User: The target is Peptidase M23 from an unclassified Streptomyces.

Target sequence: MNRLMRHSVTALAAAAFAVGGLAGTAQAAPAAPSGGDPTLTDVYIWATGVNLRQHPTRNSNVLAVRSTYWLDAVCQKRGEYVHDPAVGGNSWWTAVQEFSGSDIAWVNNLYLRGGEKIAGVPDC

Starting nanobody, numbered sequentially along the chain: QLQLVESGGGLVQAGGSLRLSCTASGSYFYMGWFRQGPGKEREFVAYIFREVDLSYYADSVKGRFTISRDNAKNTLYLQMNSLKSEDTAVYYCAARKSLRSTEYVWGKGTRVTVSS

Predicted structure:
């Protein structure tokens, strides 16, 4: 059985914008970490049999295999380009952590929900 | 049981530099520095992840302070340059063992005094 969803609360960022005229525009600032804690972003493995790897490359040890599974994201960066004929290709990899563990593993973004580069996950 | 031991605090003139160290006795996910000035609440300074090159700074110290680590020694550093009297505080090393930990493990603190 896949892990249950780890969190469901989304912080609402205040956004202000102005249009036209003499008025300047106020852009919403990106949310900053509160009290020194990292911003939590969940990512979702949508596929089955997805390898979680030691490095952002298929030429590294497989640390775990997960299917249809929520993970905490740390950051994302470019690594080995992965092409899957059924799905497409992607060179972005996300560093992830399971809820109770301290270890980091890497997943190619091709198998994560959220497109080529995932919004809300910081660059490494 | 993770323990953190800070060192490197002292008295320094404004405009000067100081380097703090924190040695951890076990594994951590990210570690950083907080500080508490006289009569003030504890505030975030900077943190860094153990296994990725990702760090964050409070706005008040950006460009003046640099956080770094030596994983072979399990040691965290804070290089403090261009020190101001407002930087006077007890600096605490703090660690968390996972991204979602609700508790910090705290060191005992090291005192930094910036004189004019």

All structures and binding effects here are computed predictions, with nothing measured experimentally.

Quick sanity check on R100Y in the binder: gain, loss, or wash?

Model: A predicted loss. Binder Arg100 forms salt bridges with target Asp42 and Asp72 and rests against Arg6, Leu40 and Phe99. Tyrosine lacks the charge for those bridges, which may explain why the design has no reliable bound pose. The starting design remains the parent.

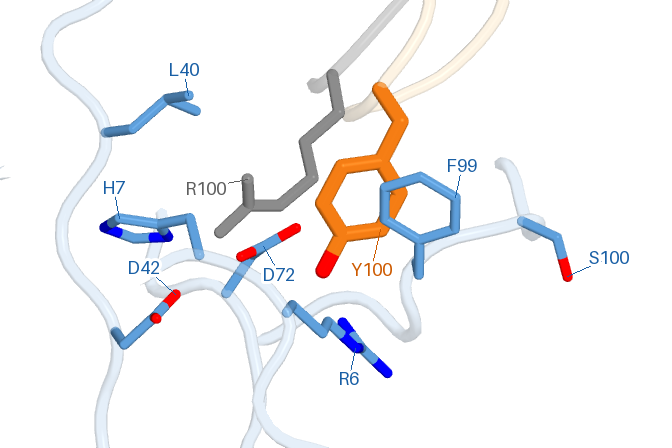
R100Y is overlaid on the parent's pose, with the old side chain gray, the new one orange, and target residues including Asp42 and Asp72 blue. In every panel, a dashed line is a polar contact in that particular model; the description keeps to bonds found in a majority of the models.

User: Does R100T improve complementarity at the interface?

Model: No, predicted binding worsens. Threonine is short and neutral, so it probably cannot replace arginine's pairing with the target aspartates. The binder's placement is again uncertain, and Arg100 stays.

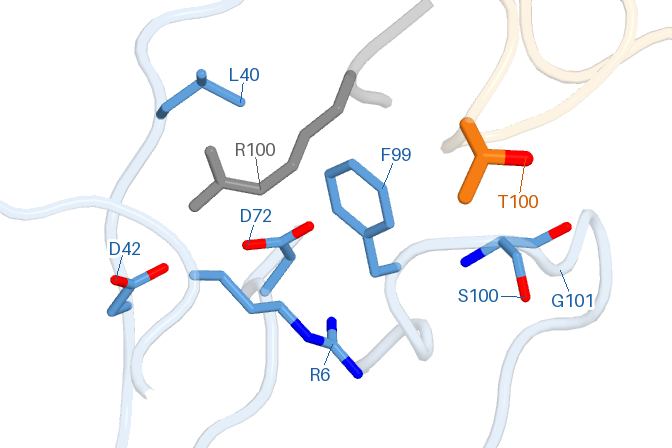
R100T is laid onto the parent's pose near target Asp42, Asp72 and Phe99.

User: Classify the effect of Y47V with R100H on affinity: enhancing, neutral, or detrimental?

Model: Detrimental, by prediction. Binder Tyr47 lies along the target loop at Gly36, Asp37 and Pro38, where valine would cover less surface, and a mostly neutral histidine is a poor stand-in for Arg100. No dependable pose emerges, and neither substitution can be blamed alone. Both are dropped.

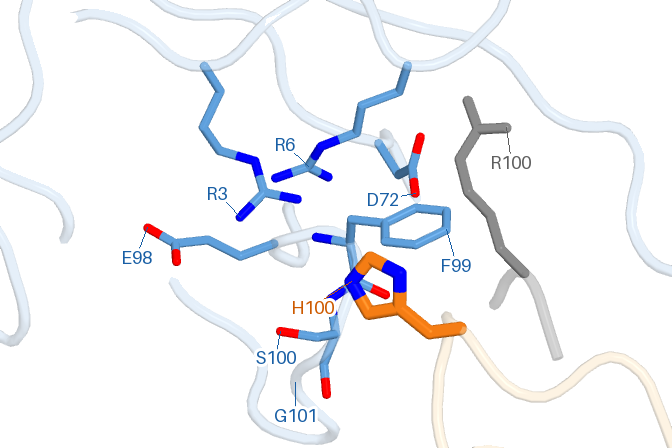
R100H is superimposed on the parent's pose near target Arg6, Asp72 and Phe99.

User: Is the L99F design affinity-enhancing, affinity-reducing, or neutral?

Model: It is modelled as affinity-reducing. Binder Leu99 nestles against target Pro38, Leu40 and Asp72, and its backbone hydrogen-bonds to target Gln97. A rigid ring may be too bulky here, though there is no trustworthy pose to confirm that. Leucine stays.

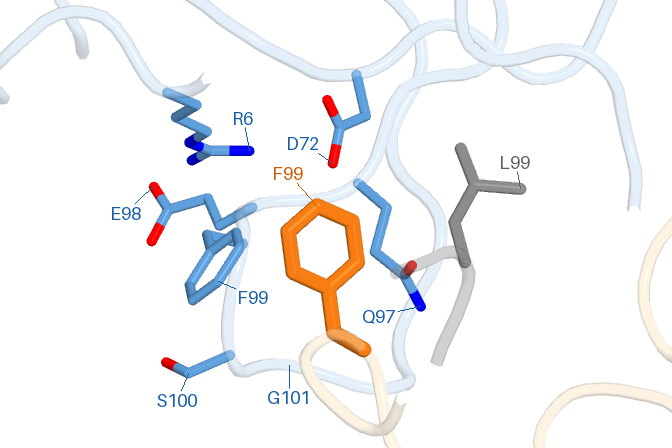
Binder L99F is overlaid on the parent's pose near target Asp72 and Gln97.

User: How does F49W compare with the parent in affinity?

Model: It is predicted to fall short. Binder Phe49 meets the nonpolar side chains of target Pro38 and Val74. Tryptophan is also aromatic, so its size or shape is the likelier problem, but the design cannot be placed with confidence. The parent stands.

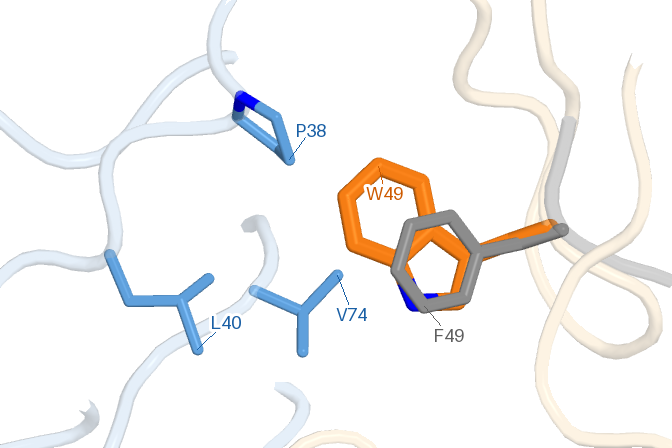
F49W is shown beside target Pro38, Leu40 and Val74.

User: Could E51Q with S98R cost the binder some of its grip?

Model: No, the predicted grip tightens. Binder Glu51 sits near the like charge of target Asp103. Neutral Gln51 instead lies against target Asp103 and Ile104 and hydrogen-bonds to the Ile104 backbone. Binder Ser98 only grazes target Gln97 and Gly101, whereas the longer Arg98 settles against Gln97.

Nearby, binder Arg50 gains a salt bridge to target Asp103 and a hydrogen bond to the Ser102 backbone, while binder Val52 reaches target Trp106. Relief of charge repulsion is plausible, but the substitutions come together and neither earns sole credit. This design becomes the parent.

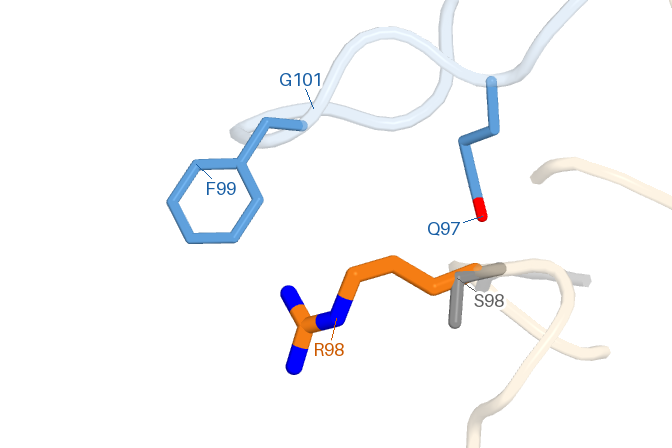
S98R is shown with target Gln97, Phe99 and Gly101.

User: Quick check on F29L: gain, loss, or wash?

Model: A computed gain. Binder Phe29 touches target Val74, Gln97, Ser102 and Ile104, and leucine retains Gln97 and Ile104. Binder Leu99 trades target Leu40 for Val74, and binder Arg98 picks up target Ser100. A smaller hydrophobic side chain may let its neighbours settle better. F29L joins the parent.

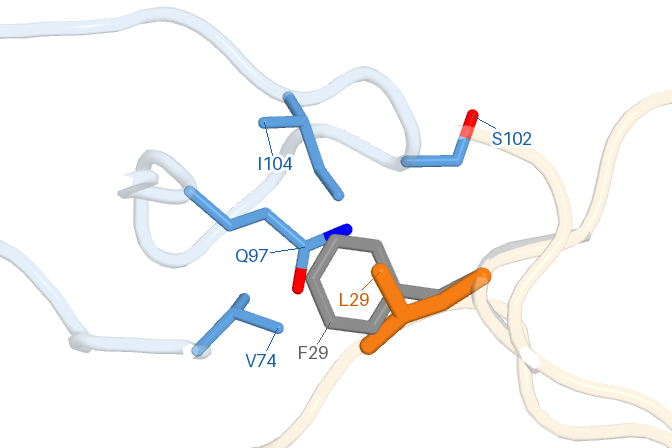
F29L is shown near target Val74, Gln97 and Ile104, with the old binder laid onto the new pose.

User: Does R98T improve the fit with the target?

Model: No, predicted binding is essentially unchanged. Threonine keeps arginine's contact with target Gln97 but gives up Ser100, while binder Leu99 regains target Leu40. A long, charged side chain seems unnecessary here. The parent keeps Arg98.

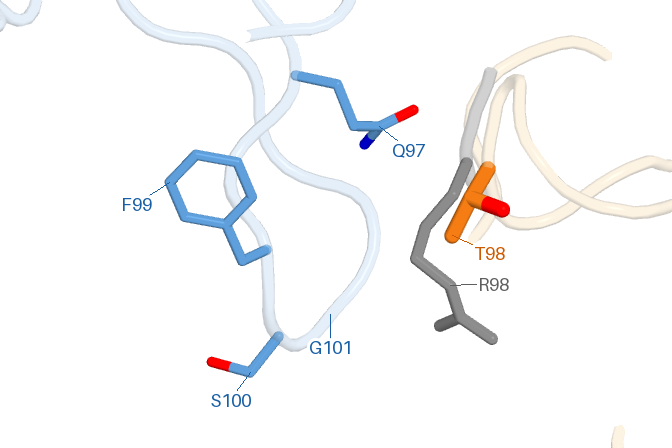
R98T is shown beside target Gln97 and Ser100.

User: Is the effect of Q51F with E103P enhancing, neutral, or detrimental?

Model: Detrimental to computed affinity. Binder Gln51 touches target Ile104 and bonds to its backbone, while phenylalanine cannot make that hydrogen bond and finds no lasting contact. The bridge from binder Arg50 to target Asp103 also disappears. Binder position 103 has no stable target contact either way, but proline could alter its loop, so the cause is unresolved. Neither is kept.

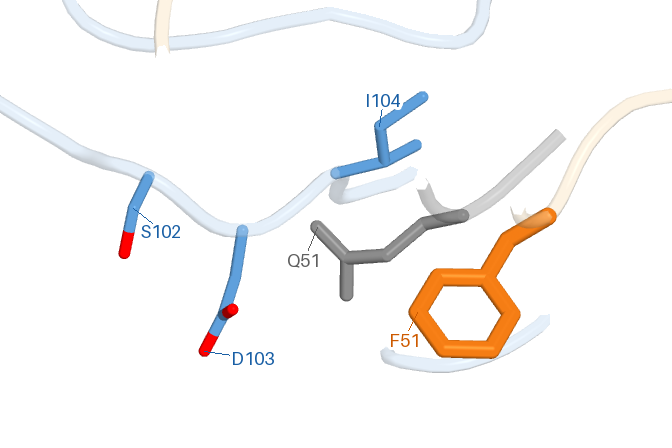
Q51F is shown with target Ser102, Asp103 and Ile104.

User: Classify the design with F49R and R50N as affinity-enhancing, affinity-reducing, or neutral.

Model: Strongly affinity-reducing, by prediction. F49R puts a charge where the binder meets nonpolar target Pro38 and Val74, and R50N removes the charge that pairs with target Asp103. Either could hurt, and no credible pose is found. The parent stands.

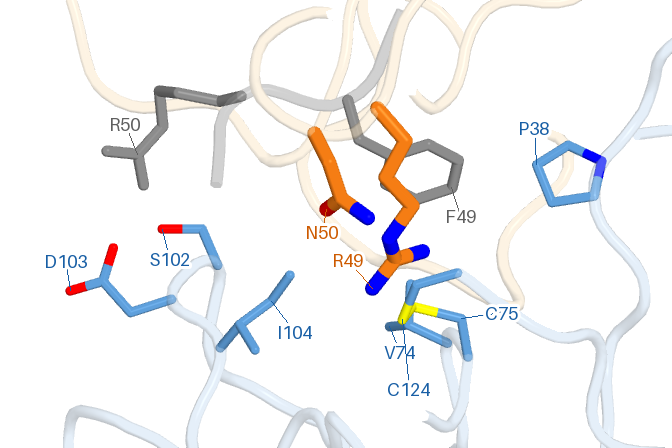
F49R and R50N are overlaid on the parent's pose near target Pro38, Val74 and Asp103.

User: How does Y47F compare with the parent?

Model: It matches the parent closely in predicted affinity. Binder Tyr47 covers target Gly36 and Pro38 and hydrogen-bonds to the Gly36 backbone. Phenylalanine loses that bond and lies against target Pro33 and Gly36, suggesting that the hydroxyl is dispensable. Tyr47 stays.

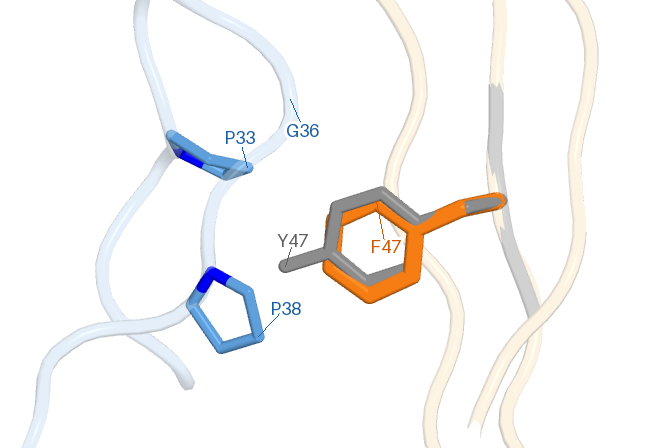
Y47F is shown near target Pro33, Gly36 and Pro38, with the old binder laid onto the new pose.

User: Could Y47T cost the binder some grip?

Model: Yes, the modelled grip loosens sharply. Threonine holds none of tyrosine's contacts with target Gly36 and Pro38, and the binder shifts. Its Tyr30 gains target Asp37, but its Arg98 leaves target Gln97 and its Leu99 leaves target Pro38. Given that phenylalanine is tolerated, the broad ring appears to be what matters. Y47T is dropped.

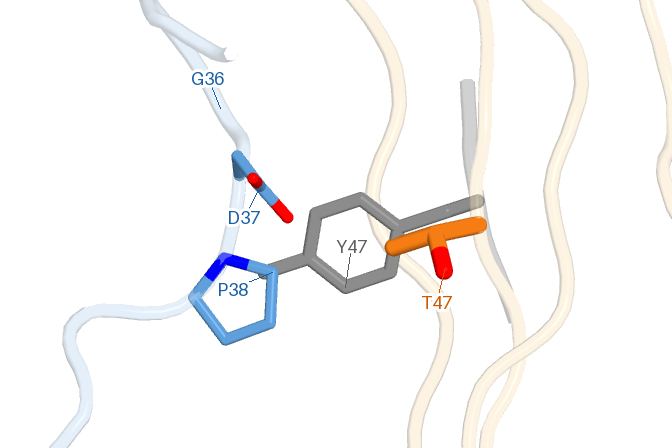
Y47T is shown beside target Gly36, Asp37 and Pro38.

User: Sanity check on Y30E: gain, loss, or wash?

Model: A predicted loss. Binder Tyr30 leans on target Pro38, whereas glutamate finds no steady partner. The pose moves, separating binder Tyr47 from target Gly36, and binder Phe49 and Leu99 from target Pro38. A carboxylate probably suits this proline surface poorly, especially with target Asp37 next door. Tyr30 stays.

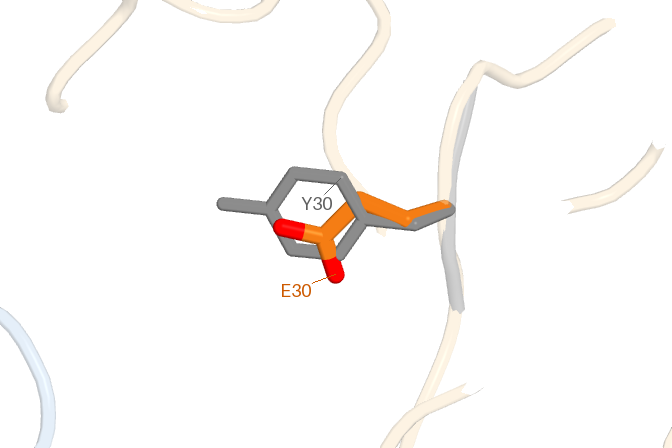
Y30E is shown with the old binder laid onto the new pose and no target residue close enough to draw.

User: Does Q51G improve complementarity?

Model: No, computed binding stays about level. Glycine gives up glutamine's packing and hydrogen bond with target Ile104 and merely brushes Trp106. As the binder shifts, its Arg98 loses target Gln97 and Ser100, and its Leu99 swaps target Pro38 for Leu40. New contacts may compensate: binder Tyr30 bonds to the target Gly36 backbone, and binder Arg42 meets target Pro33. The parent retains Gln51.

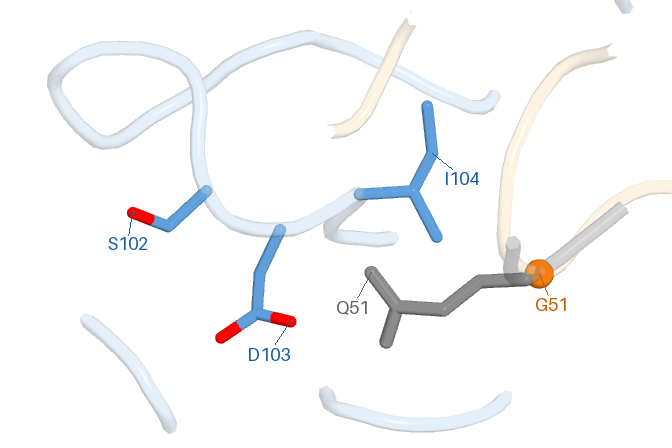
Q51G is shown near target Ser102, Asp103 and Ile104.

User: Classify the effect of T102H: enhancing, neutral, or detrimental?

Model: Neutral for predicted affinity. Neither threonine nor histidine at binder position 102 makes persistent contact with the target, which fits the lack of effect. The parent is unchanged.

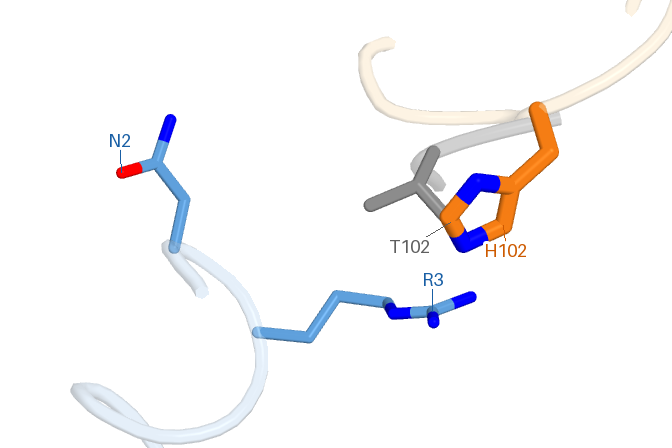
T102H is shown with target Asn2 and Arg3.

User: Is the design with R50Y and L54I affinity-enhancing, affinity-reducing, or neutral?

Model: It is predicted to reduce affinity greatly. Tyrosine cannot reproduce binder Arg50's salt bridge to target Asp103, while binder Leu54 only skims target Val74, Cys75, Asp123 and Cys124. Both designs that replace Arg50 fare badly and lack a reliable pose, hinting that the bridge matters, but each carries another substitution. Neither change is kept.

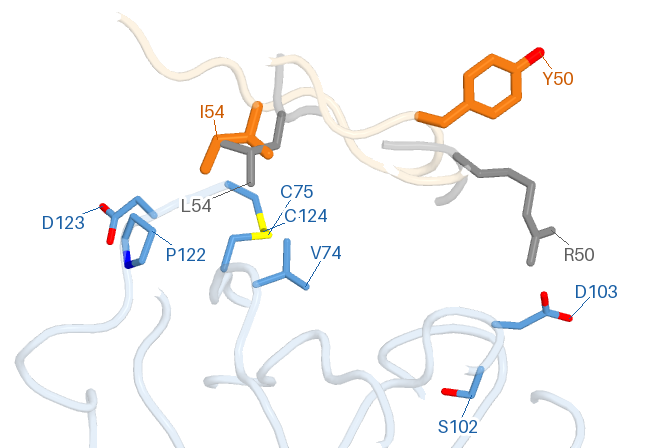
R50Y and L54I are shown near target Val74, Cys75, Asp103 and Asp123.

User: How does L99N compare with the parent in affinity?

Model: It is expected to fall short. Binder Leu99 contacts target Pro38, Asp72 and Val74. In a shifted pose, asparagine touches target Leu40 and Asp72, hydrogen-bonds to Asp72 and preserves the backbone bond to Gln97. Binder Tyr104 gains packing against target Asp37, but binder Arg100 loses its packing against target Asp72. The new polar bond apparently cannot repay the lost hydrophobic contact, and Leu99 stays.

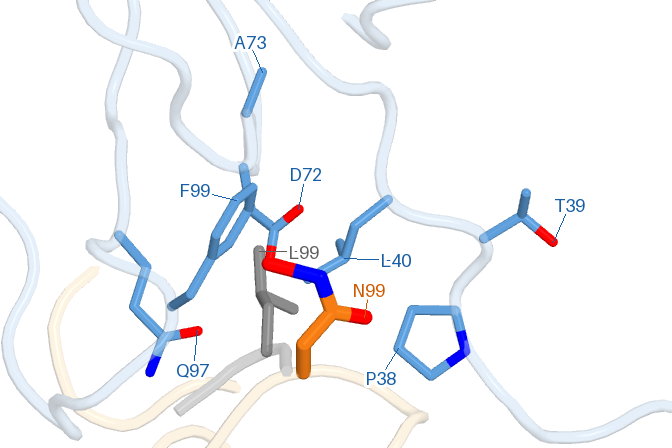
L99N is shown among target Pro38, Leu40, Asp72 and Gln97.

User: Could R98N weaken the binder's grip?

Model: No, the predicted grip stays much as before. Asparagine keeps arginine's contact with target Ser100 and loses Gln97, the reverse of threonine, so this position seems tolerant. Arg98 remains in the parent.

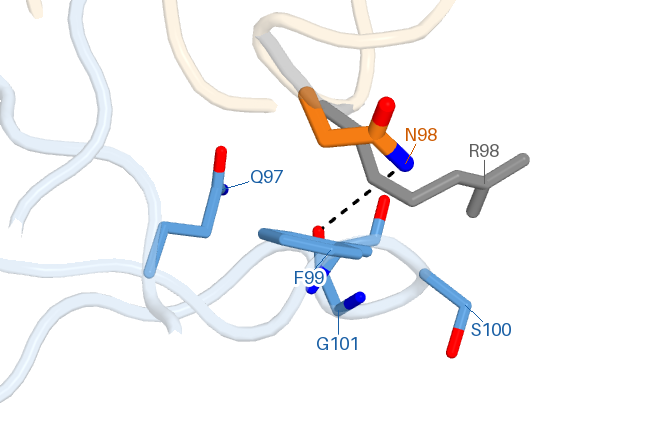
R98N is shown beside target Gln97, Phe99 and Ser100.

User: Quick check on Y104N: gain, loss, or wash?

Model: A predicted gain. Binder Tyr104 hydrogen-bonds to target Asp37, whereas asparagine has no stable target contact. Binder Leu99 exchanges target Val74 for Leu40, and binder Arg98 loses target Ser100. These contacts do not explain the improvement. Y104N is carried forward.

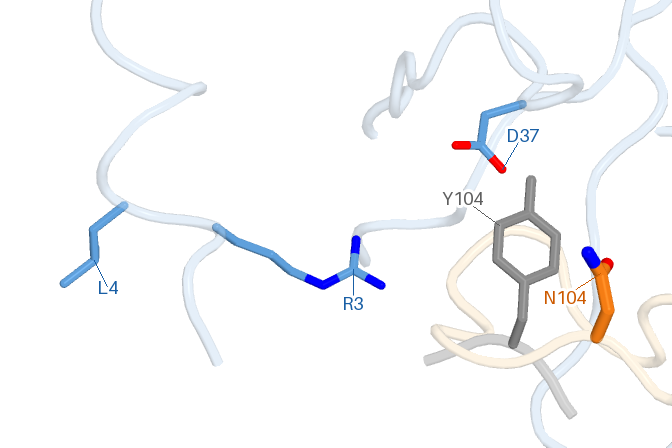
Y104N is shown with target Arg3, Leu4 and Asp37.

User: Which design is best overall?

Model: The one carrying F29L, E51Q, S98R and Y104N. It is predicted to bind far better than the starting nanobody, with moderate confidence in the modelled interface.

Its sequence: QLQLVESGGGLVQAGGSLRLSCTASGSYLYMGWFRQGPGKEREFVAYIFRQVDLSYYADSVKGRFTISRDNAKNTLYLQMNSLKSEDTAVYYCAARKRLRSTENVWGKGTRVTVSS

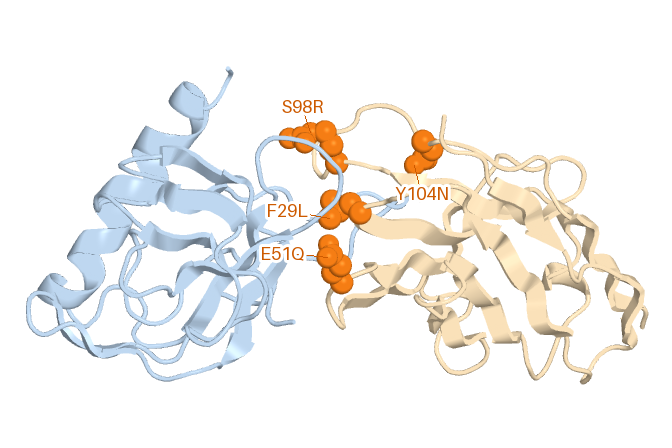
The whole final complex shows the target in pale blue and the binder in pale orange, with side chains that differ from the start as orange spheres.

User: What does this target want from a binder?

Model: The predictions favor nonpolar and aromatic packing around target Pro38 and its neighbours. On the binder, that means tyrosine or phenylalanine at 47, along with Tyr30, Phe49 and Leu99. Leucine is preferred to phenylalanine at binder 29, beside target Gln97.

They also favor positive charges facing the target's aspartates: binder Arg100 at Asp72 and, less certainly, binder Arg50 at Asp103. Binder Arg96 pairs with target Asp37, though it is never varied. Neutral glutamine or glycine suits binder 51, position 98 accepts arginine, threonine or asparagine, and asparagine beats tyrosine at 104 for unclear reasons.

On the binder, the predictions argue against removing the charge at 100, losing the ring at 47, placing glutamate at 30, enlarging 49 or 99, and making 99 polar. A negative charge at 51, next to target Asp103, is probably also best avoided.